# Tuning a nanobody against an anti-sigma-factor antagonist

The surface this nanobody covers is a largely greasy patch with charged residues at its rim. It belongs to an anti-sigma-factor antagonist from Actinomycetes, a protein that takes part in controlling which genes are transcribed. The binding effects described here are plausible, but they and the structures are computed predictions, not measurements.

Target sequence: MNSTPSPREPRPRALPDCALLTLPPEIDLGNADDLLAMVVRTLAVEAEYPQVVVLDLTATDFMDSQGVRFVSTLRTRLPATTELRLATAPHGLVARVLRLSGLRRDVPVYDDLLEAVAGRSYVVG

Starting nanobody: QVQLVESGGGSVQAGGSLRLSCAASGQTFNIYFRGWFRQAPGKEREGVAALFVSTGSTYYADSVKGRFTVSLDNAKNTVYLQMNSLKPEDTALYYCAAALKNPNGVIFLNREIYWGQGTQVTVSA

In silico complex, binder last:
């Protein structure tokens, strides 16, 4: 029996101000430009850019140079106040492409979606 | 609008089991993410388990892998967290969460996420 409206509470401790996008199984010339346009447009209609954008690549099995270009172009289009982060499966082809491309130098890559969202680094060795 | 109600919390001895439930009501068509988070006294809220509806992907924090299982009953719009082999370290207030998908597939956490009020889990040594 809850006939009285709950009082407005302060926002509970929550994830960072984060936009999350799950990317398709393959990213290549066939879809990279459309994905970029959609993300840029979606972020641009918000009153403020989010503090974090996470690209969820954990279900992505293939990514070529067009996929790498998608990520790098998105990074340059985001304002300096917005951090771009990637989540991948830890040992898949996409993780290897990201290592070889050098993108990890400029864009943090996590092997865990929830860690990417939270921004926690796991330091190994 | 989505409303989330957790249940199933309680006290149990170490080694025991509990099953948490989180029923969703309202505009559940757009739910993309169902997750379980926990917060122990004096600590920040941390992710425990998650299910991403569109990809079918599940995620577990390292501290609970092999002991906890998240599952979804679509007919009841209810997500479960089966917690086995419980440890005193699992003592926390457990929250369920749901994030809604923008029509274009982007999820804005903290802007479009719904939380339950939490259910206490206490594991005694």

Residues are numbered sequentially along each chain, so nanobody positions do not follow an antibody numbering scheme.

On the target, a strand from Cys18 to Thr22 runs through the middle of the site. Helix residues Met38, Thr42 and Leu43 lie to one side, and Leu113, Leu114 and Val117 belong to another helical stretch. The loop leading up to Asp17 completes the patch.

The nanobody reads this surface mainly with CDR3, its longest binding loop. Binder Ile107 and Leu109 pair backbone to backbone with target Leu20 and Cys18. Between them, binder Phe108 sits against target Ala19, Thr42, Leu43 and Glu46. Binder Arg111 meets the acidic target residues Asp17 and Glu46, while Phe52 and Tyr59 of CDR2 cover Leu113 and Leu114. This starting design is the first incumbent. Each variant below is built on the incumbent of the moment and compared with it.

## 1. Tyr59Lys/Leu109Tyr

Our model estimates that Tyr59Lys/Leu109Tyr diminishes binding. In the incumbent, CDR2 residue Tyr59 rests on target Asp112 and Leu114, and CDR3 residue Leu109 packs on Leu15, Cys18 and Val117. The variant has no reliable modelled pose, so its new contacts cannot be read. Lys59 puts a charge near greasy Leu114, which may contribute, but the pair cannot be separated. The incumbent stays.

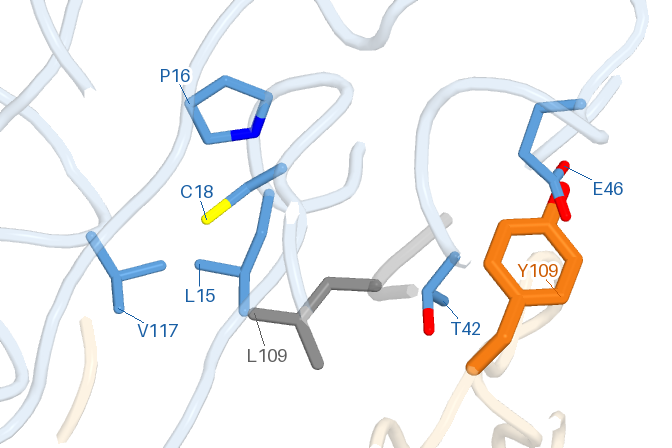
Leu109Tyr laid onto the earlier design's pose, with the old side chain gray, the new one orange, and target residues Leu15, Pro16, Cys18, Thr42, Glu46 and Val117 blue. Here and below, any dashes link polar atoms that lie close in one sampled model; the description keeps to bonds found in a majority of the models.

## 2. Tyr32Phe/Arg111Met

With Tyr32Phe/Arg111Met installed, the nanobody is predicted to prove an inferior binder. Tyr32, in CDR1, hydrogen-bonds to target Thr22. Arg111, in CDR3, forms salt bridges with target Asp17 and Glu46, bonds to the backbone of Glu48 and Tyr49, and packs on Pro50. No dependable pose emerges for the variant. Met carries no charge and cannot replace those salt bridges, a likely part of the loss, though Tyr32Phe may share in it. Neither mutation is kept.

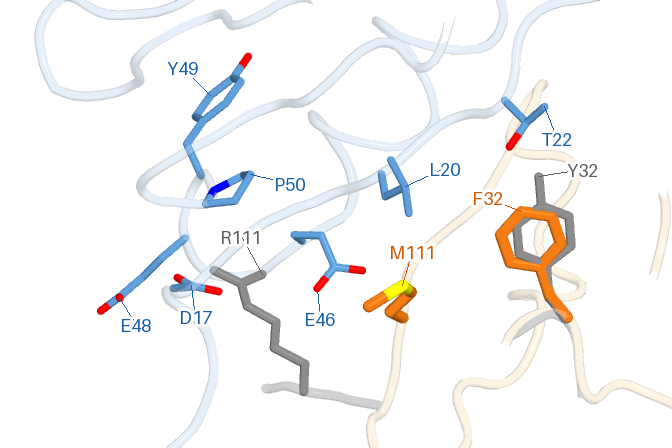
Arg111Met and Tyr32Phe laid onto the earlier design's pose, near target residues Asp17, Leu20, Thr22, Glu46, Glu48, Tyr49 and Pro50.

## 3. Phe108Tyr

The complex between the target and the Phe108Tyr variant is predicted to bind about as tightly as the incumbent. Phe108 lies in the middle of CDR3, against target Ala19, Thr42, Leu43 and Glu46. Tyr108 keeps only Ala19 and Glu46, and binder Asn104 loses its packing on Met38. The contacts do not show why these losses cost so little. The incumbent keeps Phe108.

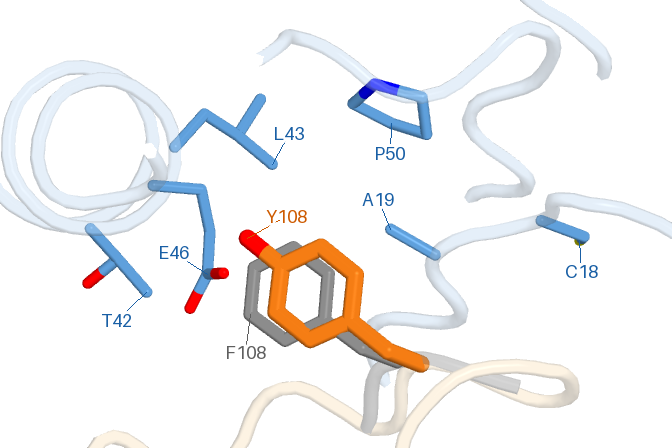
Phe108Tyr beside target residues Cys18, Ala19, Thr42, Leu43, Glu46 and Pro50.

## 4. Phe29Ser

Let's talk about Phe29Ser: it is predicted to leave binding to the target about the same. Position 29 is in CDR1 and has no lasting contact with the target, either as Phe or as the smaller, polar Ser. Elsewhere, binder Leu109 gives up packing on Leu15, and Arg111 gives up Pro50. With no direct contact to lose, a small effect is unsurprising. Phe29 remains in the incumbent.

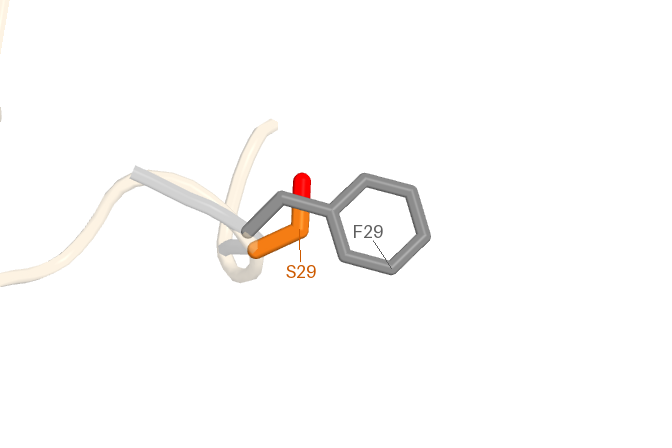
Phe29Ser in CDR1, with the old binder laid onto the new pose and no target residue close enough to be drawn.

## 5. Ala99Val/Ile113Val

Predicted interface for Ala99Val/Ile113Val against the target: likely better than that of the incumbent. Both positions are in CDR3. Residue 99 has no steady target contact before or after, while residue 113 packs on target Leu15 as either Ile or Val. The binder shifts in its modelled pose, and two contacts disappear: Tyr32 with Thr22, and Leu109 with Leu15. These changes do not explain the gain, and neither mutation can claim it alone. Both are carried forward in the new incumbent.

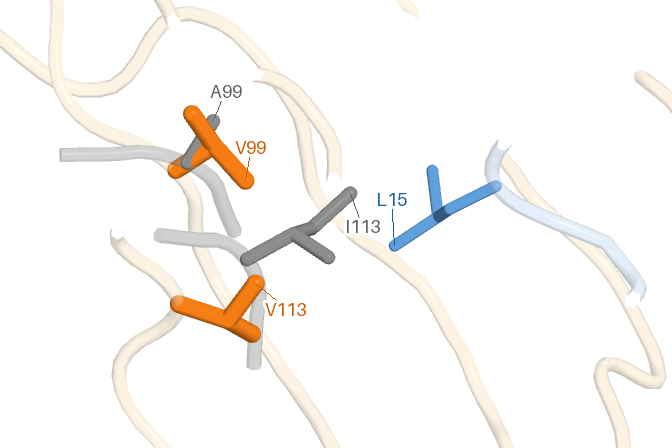
Ile113Val and Ala99Val, with target residue Leu15.

## 6. Tyr59Leu/Val106Gly

Our model estimates that Tyr59Leu/Val106Gly diminishes binding by a large margin. In the incumbent, Tyr59 packs on target Leu114, and CDR3 residue Val106 packs on Met38 and Thr42. The variant cannot be placed with confidence. Gly has no side chain to pack with, so losing Val106's greasy surface is one plausible reason, but the contribution of Tyr59Leu is unknown. Both mutations are dropped.

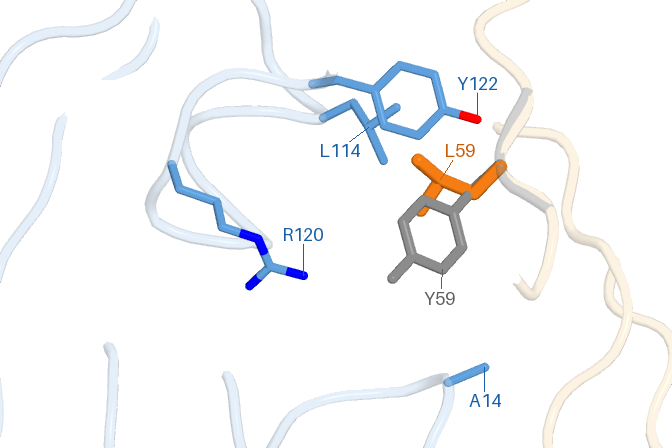
Tyr59Leu laid onto the earlier design's pose, near target residues Ala14, Leu114, Arg120 and Tyr122.

## 7. Asn104Gly/Leu109Thr

With Asn104Gly/Leu109Thr installed, the nanobody is predicted to prove an inferior binder. Both residues are in CDR3. Asn104 packs on target Met38, a contact Gly104 scarcely keeps. Leu109 packs on Cys18, Leu20 and Val117; Thr109 retains only Cys18 among these. The backbone pairing with Cys18 survives, and Thr109's side chain adds hydrogen bonds to the backbone of Pro16 and Cys18. The pose also shifts, with Val106 exchanging Met38 for Ala19. Smaller, more polar Thr probably covers the greasy patch less well, but the two mutations remain entangled. The incumbent stands.

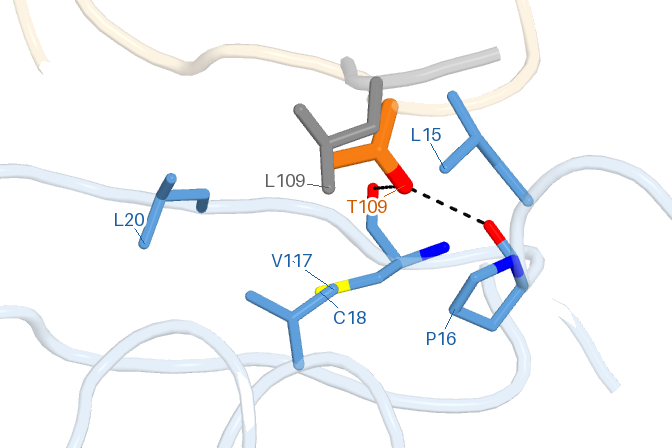
Leu109Thr among target residues Leu15, Pro16, Cys18, Leu20 and Val117.

## 8. Phe108Gln

The complex between the target and the Phe108Gln variant is predicted to bind far less tightly than the incumbent. Phe108 again packs on target Ala19, Thr42, Leu43 and Glu46. Gln108 yields no trustworthy pose. It replaces a greasy aromatic ring with a polar amide, which probably suits Ala19 and Leu43 poorly. Phe108 is retained.

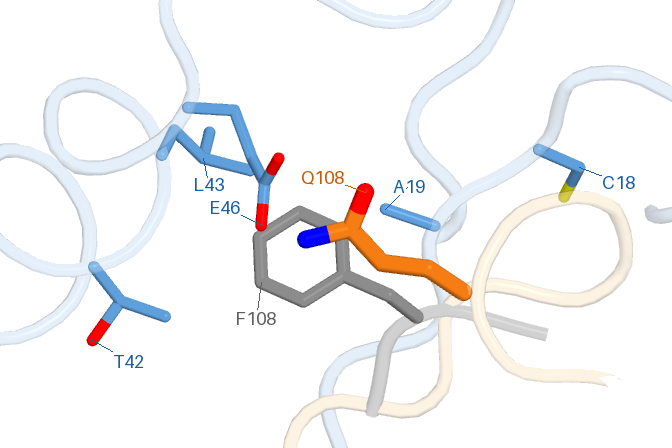
Phe108Gln beside target residues Cys18, Ala19, Thr42, Leu43 and Glu46.

## 9. Phe108Val

Let's talk about Phe108Val: it is predicted to hurt binding to the target badly. Val is greasy, like Phe, but much smaller and without a ring. Once more the model settles on no convincing pose, so the loss of individual contacts cannot be traced. Greasiness alone does not seem to be enough here; the size of the aromatic side chain probably matters too. The incumbent is unchanged.

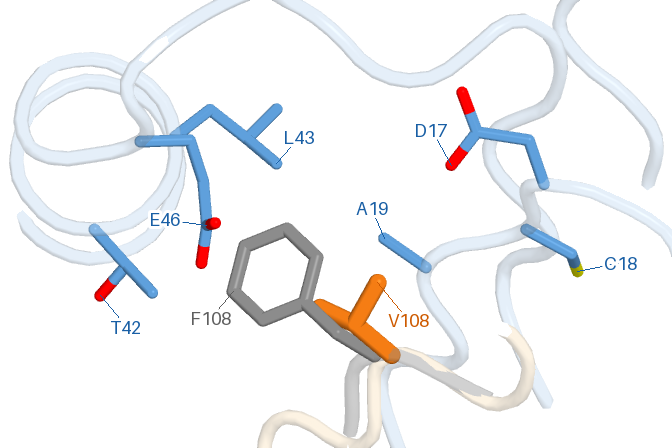
Phe108Val beside target residues Asp17, Cys18, Ala19, Thr42, Leu43 and Glu46.

## 10. Phe52Leu

Predicted interface for Phe52Leu against the target: likely better than that of the incumbent. In CDR2, Phe52 packs on target Leu113, whereas Leu52 packs on both Leu113 and Leu114. Binder Tyr32 gains hydrogen bonds to target Thr22 and Asp56 and packing on Leu113. In exchange, Val106 loses Met38, and Asn110 loses Leu15 and Pro16. A compact, greasy side chain appears to suit these two leucines. Phe52Leu joins the incumbent.

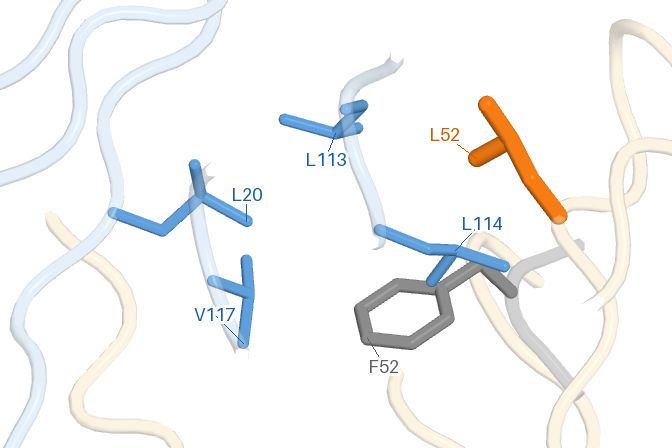
Phe52Leu near target residues Leu20, Leu113, Leu114 and Val117.

## 11. Leu52Phe/Ile107Val

Our model estimates that Leu52Phe/Ile107Val leaves binding about the same. The first mutation restores the original Phe in CDR2, which still packs on target Leu113 and Leu114. The second trims a CDR3 side chain while its backbone pairing with Leu20 persists. The pose shifts: Tyr32 loses its contacts with Thr22, Asp56 and Leu113, while Phe33 gains Leu15, Phe37 gains Ala14 and Asn104 gains Met38. These exchanges may balance, but the pair hides any opposing individual effects. Leu52 and Ile107 stay.

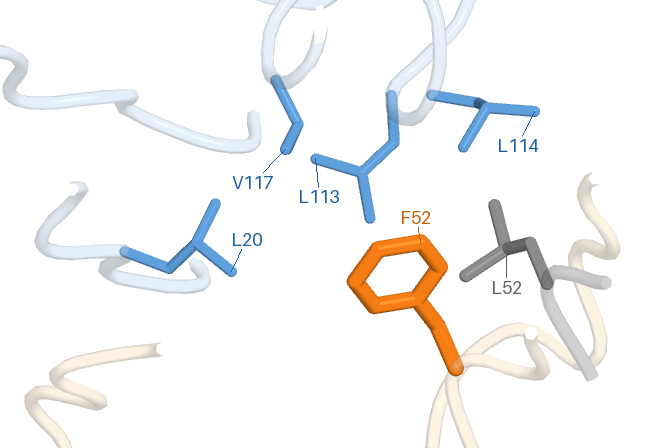
Leu52Phe near target residues Leu20, Leu113, Leu114 and Val117.

## 12. Phe108Tyr

With Phe108Tyr installed, now in a changed incumbent, the nanobody is predicted to prove an inferior binder. As before, Tyr108 keeps target Ala19 and Glu46 but loses Thr42 and Leu43. Val106 gains Leu21, and Asn110 gains Leu15 and Pro16. Against that, Tyr32 loses its hydrogen bonds to Thr22 and Asp56, and Phe33 loses Leu114. The same mutation was about neutral in the starting design, so its cost seems to depend on the surrounding sequence. Phe108 stays.

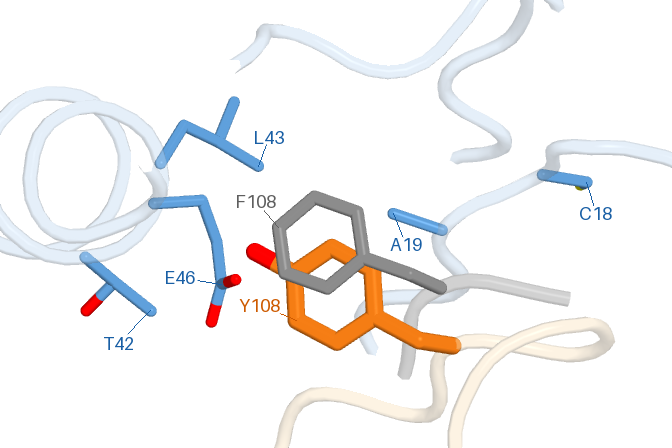
Phe108Tyr, in the later design, beside target residues Cys18, Ala19, Thr42, Leu43 and Glu46.

## 13. Ile107Trp

The complex between the target and the Ile107Trp variant is predicted to bind far less tightly than the incumbent. Trp107 keeps the backbone pairing with target Leu20 and adds packing on Leu20 and Thr22. Phe37, Tyr59 and Phe108 also gain contacts, with Ala14, Arg120 and Pro50. However, Ser57 loses a hydrogen bond to Asp112, and Asn110 loses one to Asp17. Trp's bulk may strain the fit, though the contacts do not fully explain so large a drop. Ile107 remains.

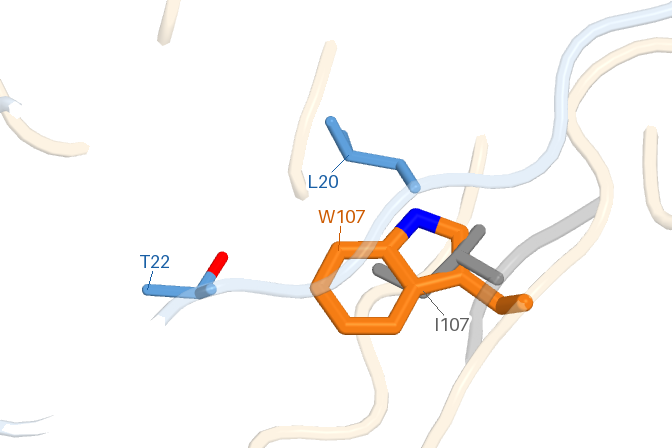
Ile107Trp beside target residues Leu20 and Thr22.

## 14. Phe29Ser/Ile107Val

Let's talk about Phe29Ser/Ile107Val: it is predicted to help binding to the target. Ser29 still has no steady target contact, and Val107 preserves the backbone pairing with Leu20. Changes appear elsewhere. Gln3 packs on target Pro5, the backbone of Leu4 hydrogen-bonds to Ser6, and Phe37 reaches Ala14. Tyr32 gives up Thr22, Asp56 and Leu113. The new contacts near the target's N-terminus may help, but the gain belongs to the pair. Both mutations enter the new incumbent.

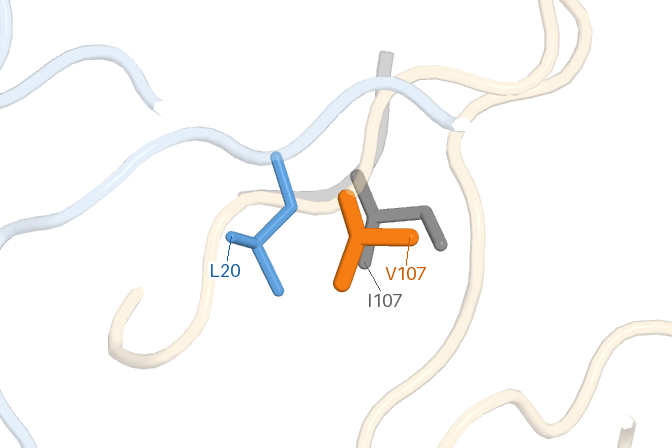
Ile107Val beside target residue Leu20.

## 15. Leu52Phe/Asn104His

Predicted interface for Leu52Phe/Asn104His against the target: likely about equal to that of the incumbent. Leu52 now has only slight contact with target Leu113, and Phe52 packs on it more firmly. His104 keeps Asn104's packing on Met38 but loses the hydrogen bond to Thr42. Phe33, Val107 and Arg111 gain packing on Leu15, Leu20 and Pro50, while Arg111 loses a backbone hydrogen bond to Arg8. Gains and losses may offset one another. The incumbent keeps Leu52 and Asn104.

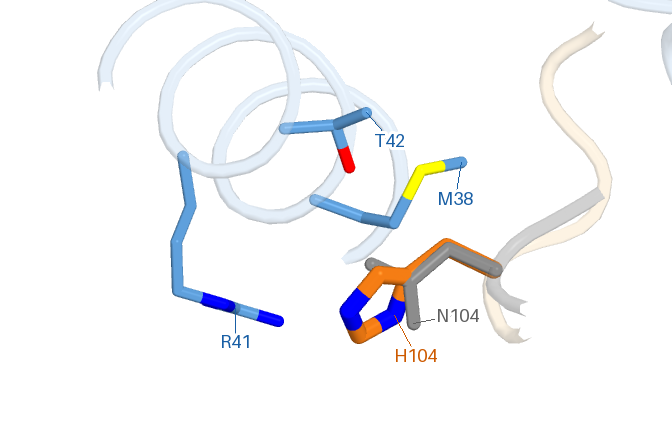
Asn104His near target residues Met38, Arg41 and Thr42.

## 16. Phe33Tyr/Tyr59Phe

Our model estimates that Phe33Tyr/Tyr59Phe diminishes binding. Locally, little seems amiss: CDR1 residue Tyr33 packs on target Leu15 more firmly than Phe33 does, and Phe59 still packs on Leu114. Yet the pose shifts. Gln3 loses Pro5, Leu4 loses its backbone bond to Ser6, and framework residue Arg45 loses a salt bridge with Glu9; Arg111 gains only Pro50. Losing that pairing of opposite charges may matter, but the pair leaves the responsible mutation unknown. Neither is adopted.

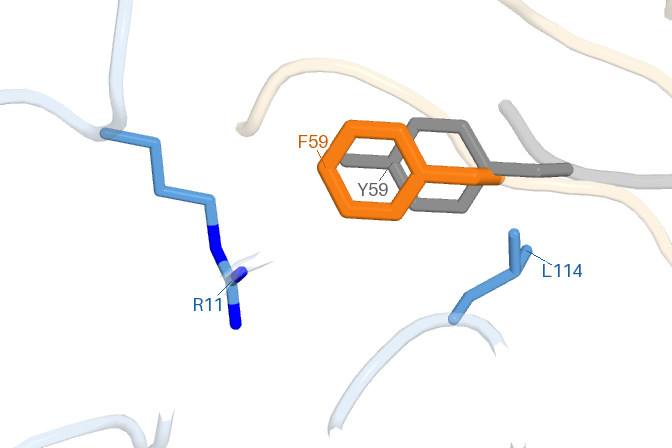
Tyr59Phe near target residues Arg11 and Leu114.

## 17. Phe108Val/Arg111Thr

With Phe108Val/Arg111Thr installed, the nanobody is predicted to prove a far inferior binder. Arg111 holds target Asp17 and Glu46 through salt bridges and bonds to the backbone of Glu48, despite lying close to the like-charged Arg11. Uncharged Thr cannot form those salt bridges. Phe108Val was already very costly alone in an earlier design, so the added cost of Arg111Thr is unclear, and no firm pose helps to settle it. The incumbent remains.

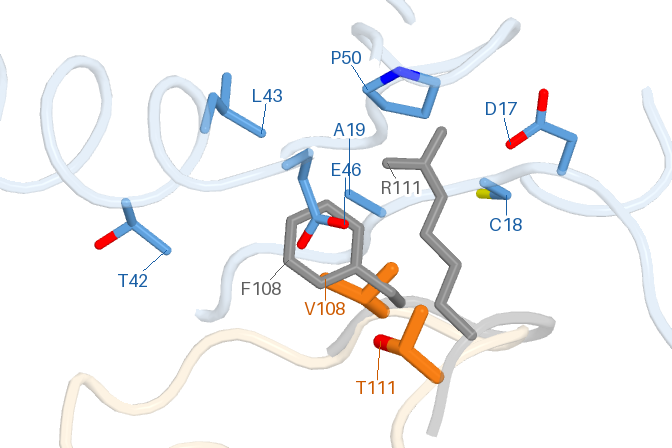
Arg111Thr and Phe108Val near target residues Asp17, Cys18, Ala19, Thr42, Leu43, Glu46 and Pro50.

## The resulting design

The best design is the incumbent formed by Phe29Ser/Ile107Val. Relative to the start, it carries Phe29Ser, Phe52Leu, Ala99Val, Ile107Val and Ile113Val, and it is predicted to bind far better. Confidence in its modelled interface is moderate.

Final nanobody: QVQLVESGGGSVQAGGSLRLSCAASGQTSNIYFRGWFRQAPGKEREGVAALLVSTGSTYYADSVKGRFTVSLDNAKNTVYLQMNSLKPEDTALYYCAAVLKNPNGVVFLNREVYWGQGTQVTVSA

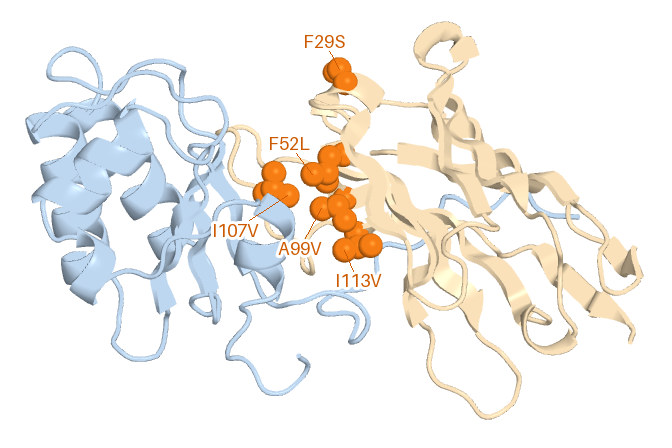
The whole final complex, with the target pale blue, the binder pale orange, and the side chains that differ from the start shown as orange spheres.

## What this target wants from a binder

The predictions favor a CDR3 that pairs with the target's Cys18–Leu20 strand and fills the greasy surface around it. Position 108 is the clearest anchor. It wants Phe: Tyr ranges from neutral to worse, while Gln and Val are each predicted to be far worse.

At 107, a modest aliphatic side chain fits. Val appears in one neutral and one improved pair, whereas Trp is strongly disfavored. At 109, Leu is the safer choice, since Tyr and Thr both appear in losing pairs. At 111, Arg suits acidic Asp17 and Glu46; Met and Thr also fall in losing pairs, so the evidence is suggestive rather than isolated.

Around Leu113 and Leu114, Leu52 improves on Phe in the one direct comparison, although returning to Phe within pairs is about neutral. Tyr59 is worth keeping, with the caution that Lys, Leu and Phe were tried only alongside other mutations. Val at 99 and 113 is favored as a pair.

Avoid shrinking or polarizing the residue at 108, forcing bulk into 107, or giving up the positive charge at 111 without good reason. Finally, do not judge a mutation by contact count alone: Trp107 gains contacts and is still predicted to lose badly.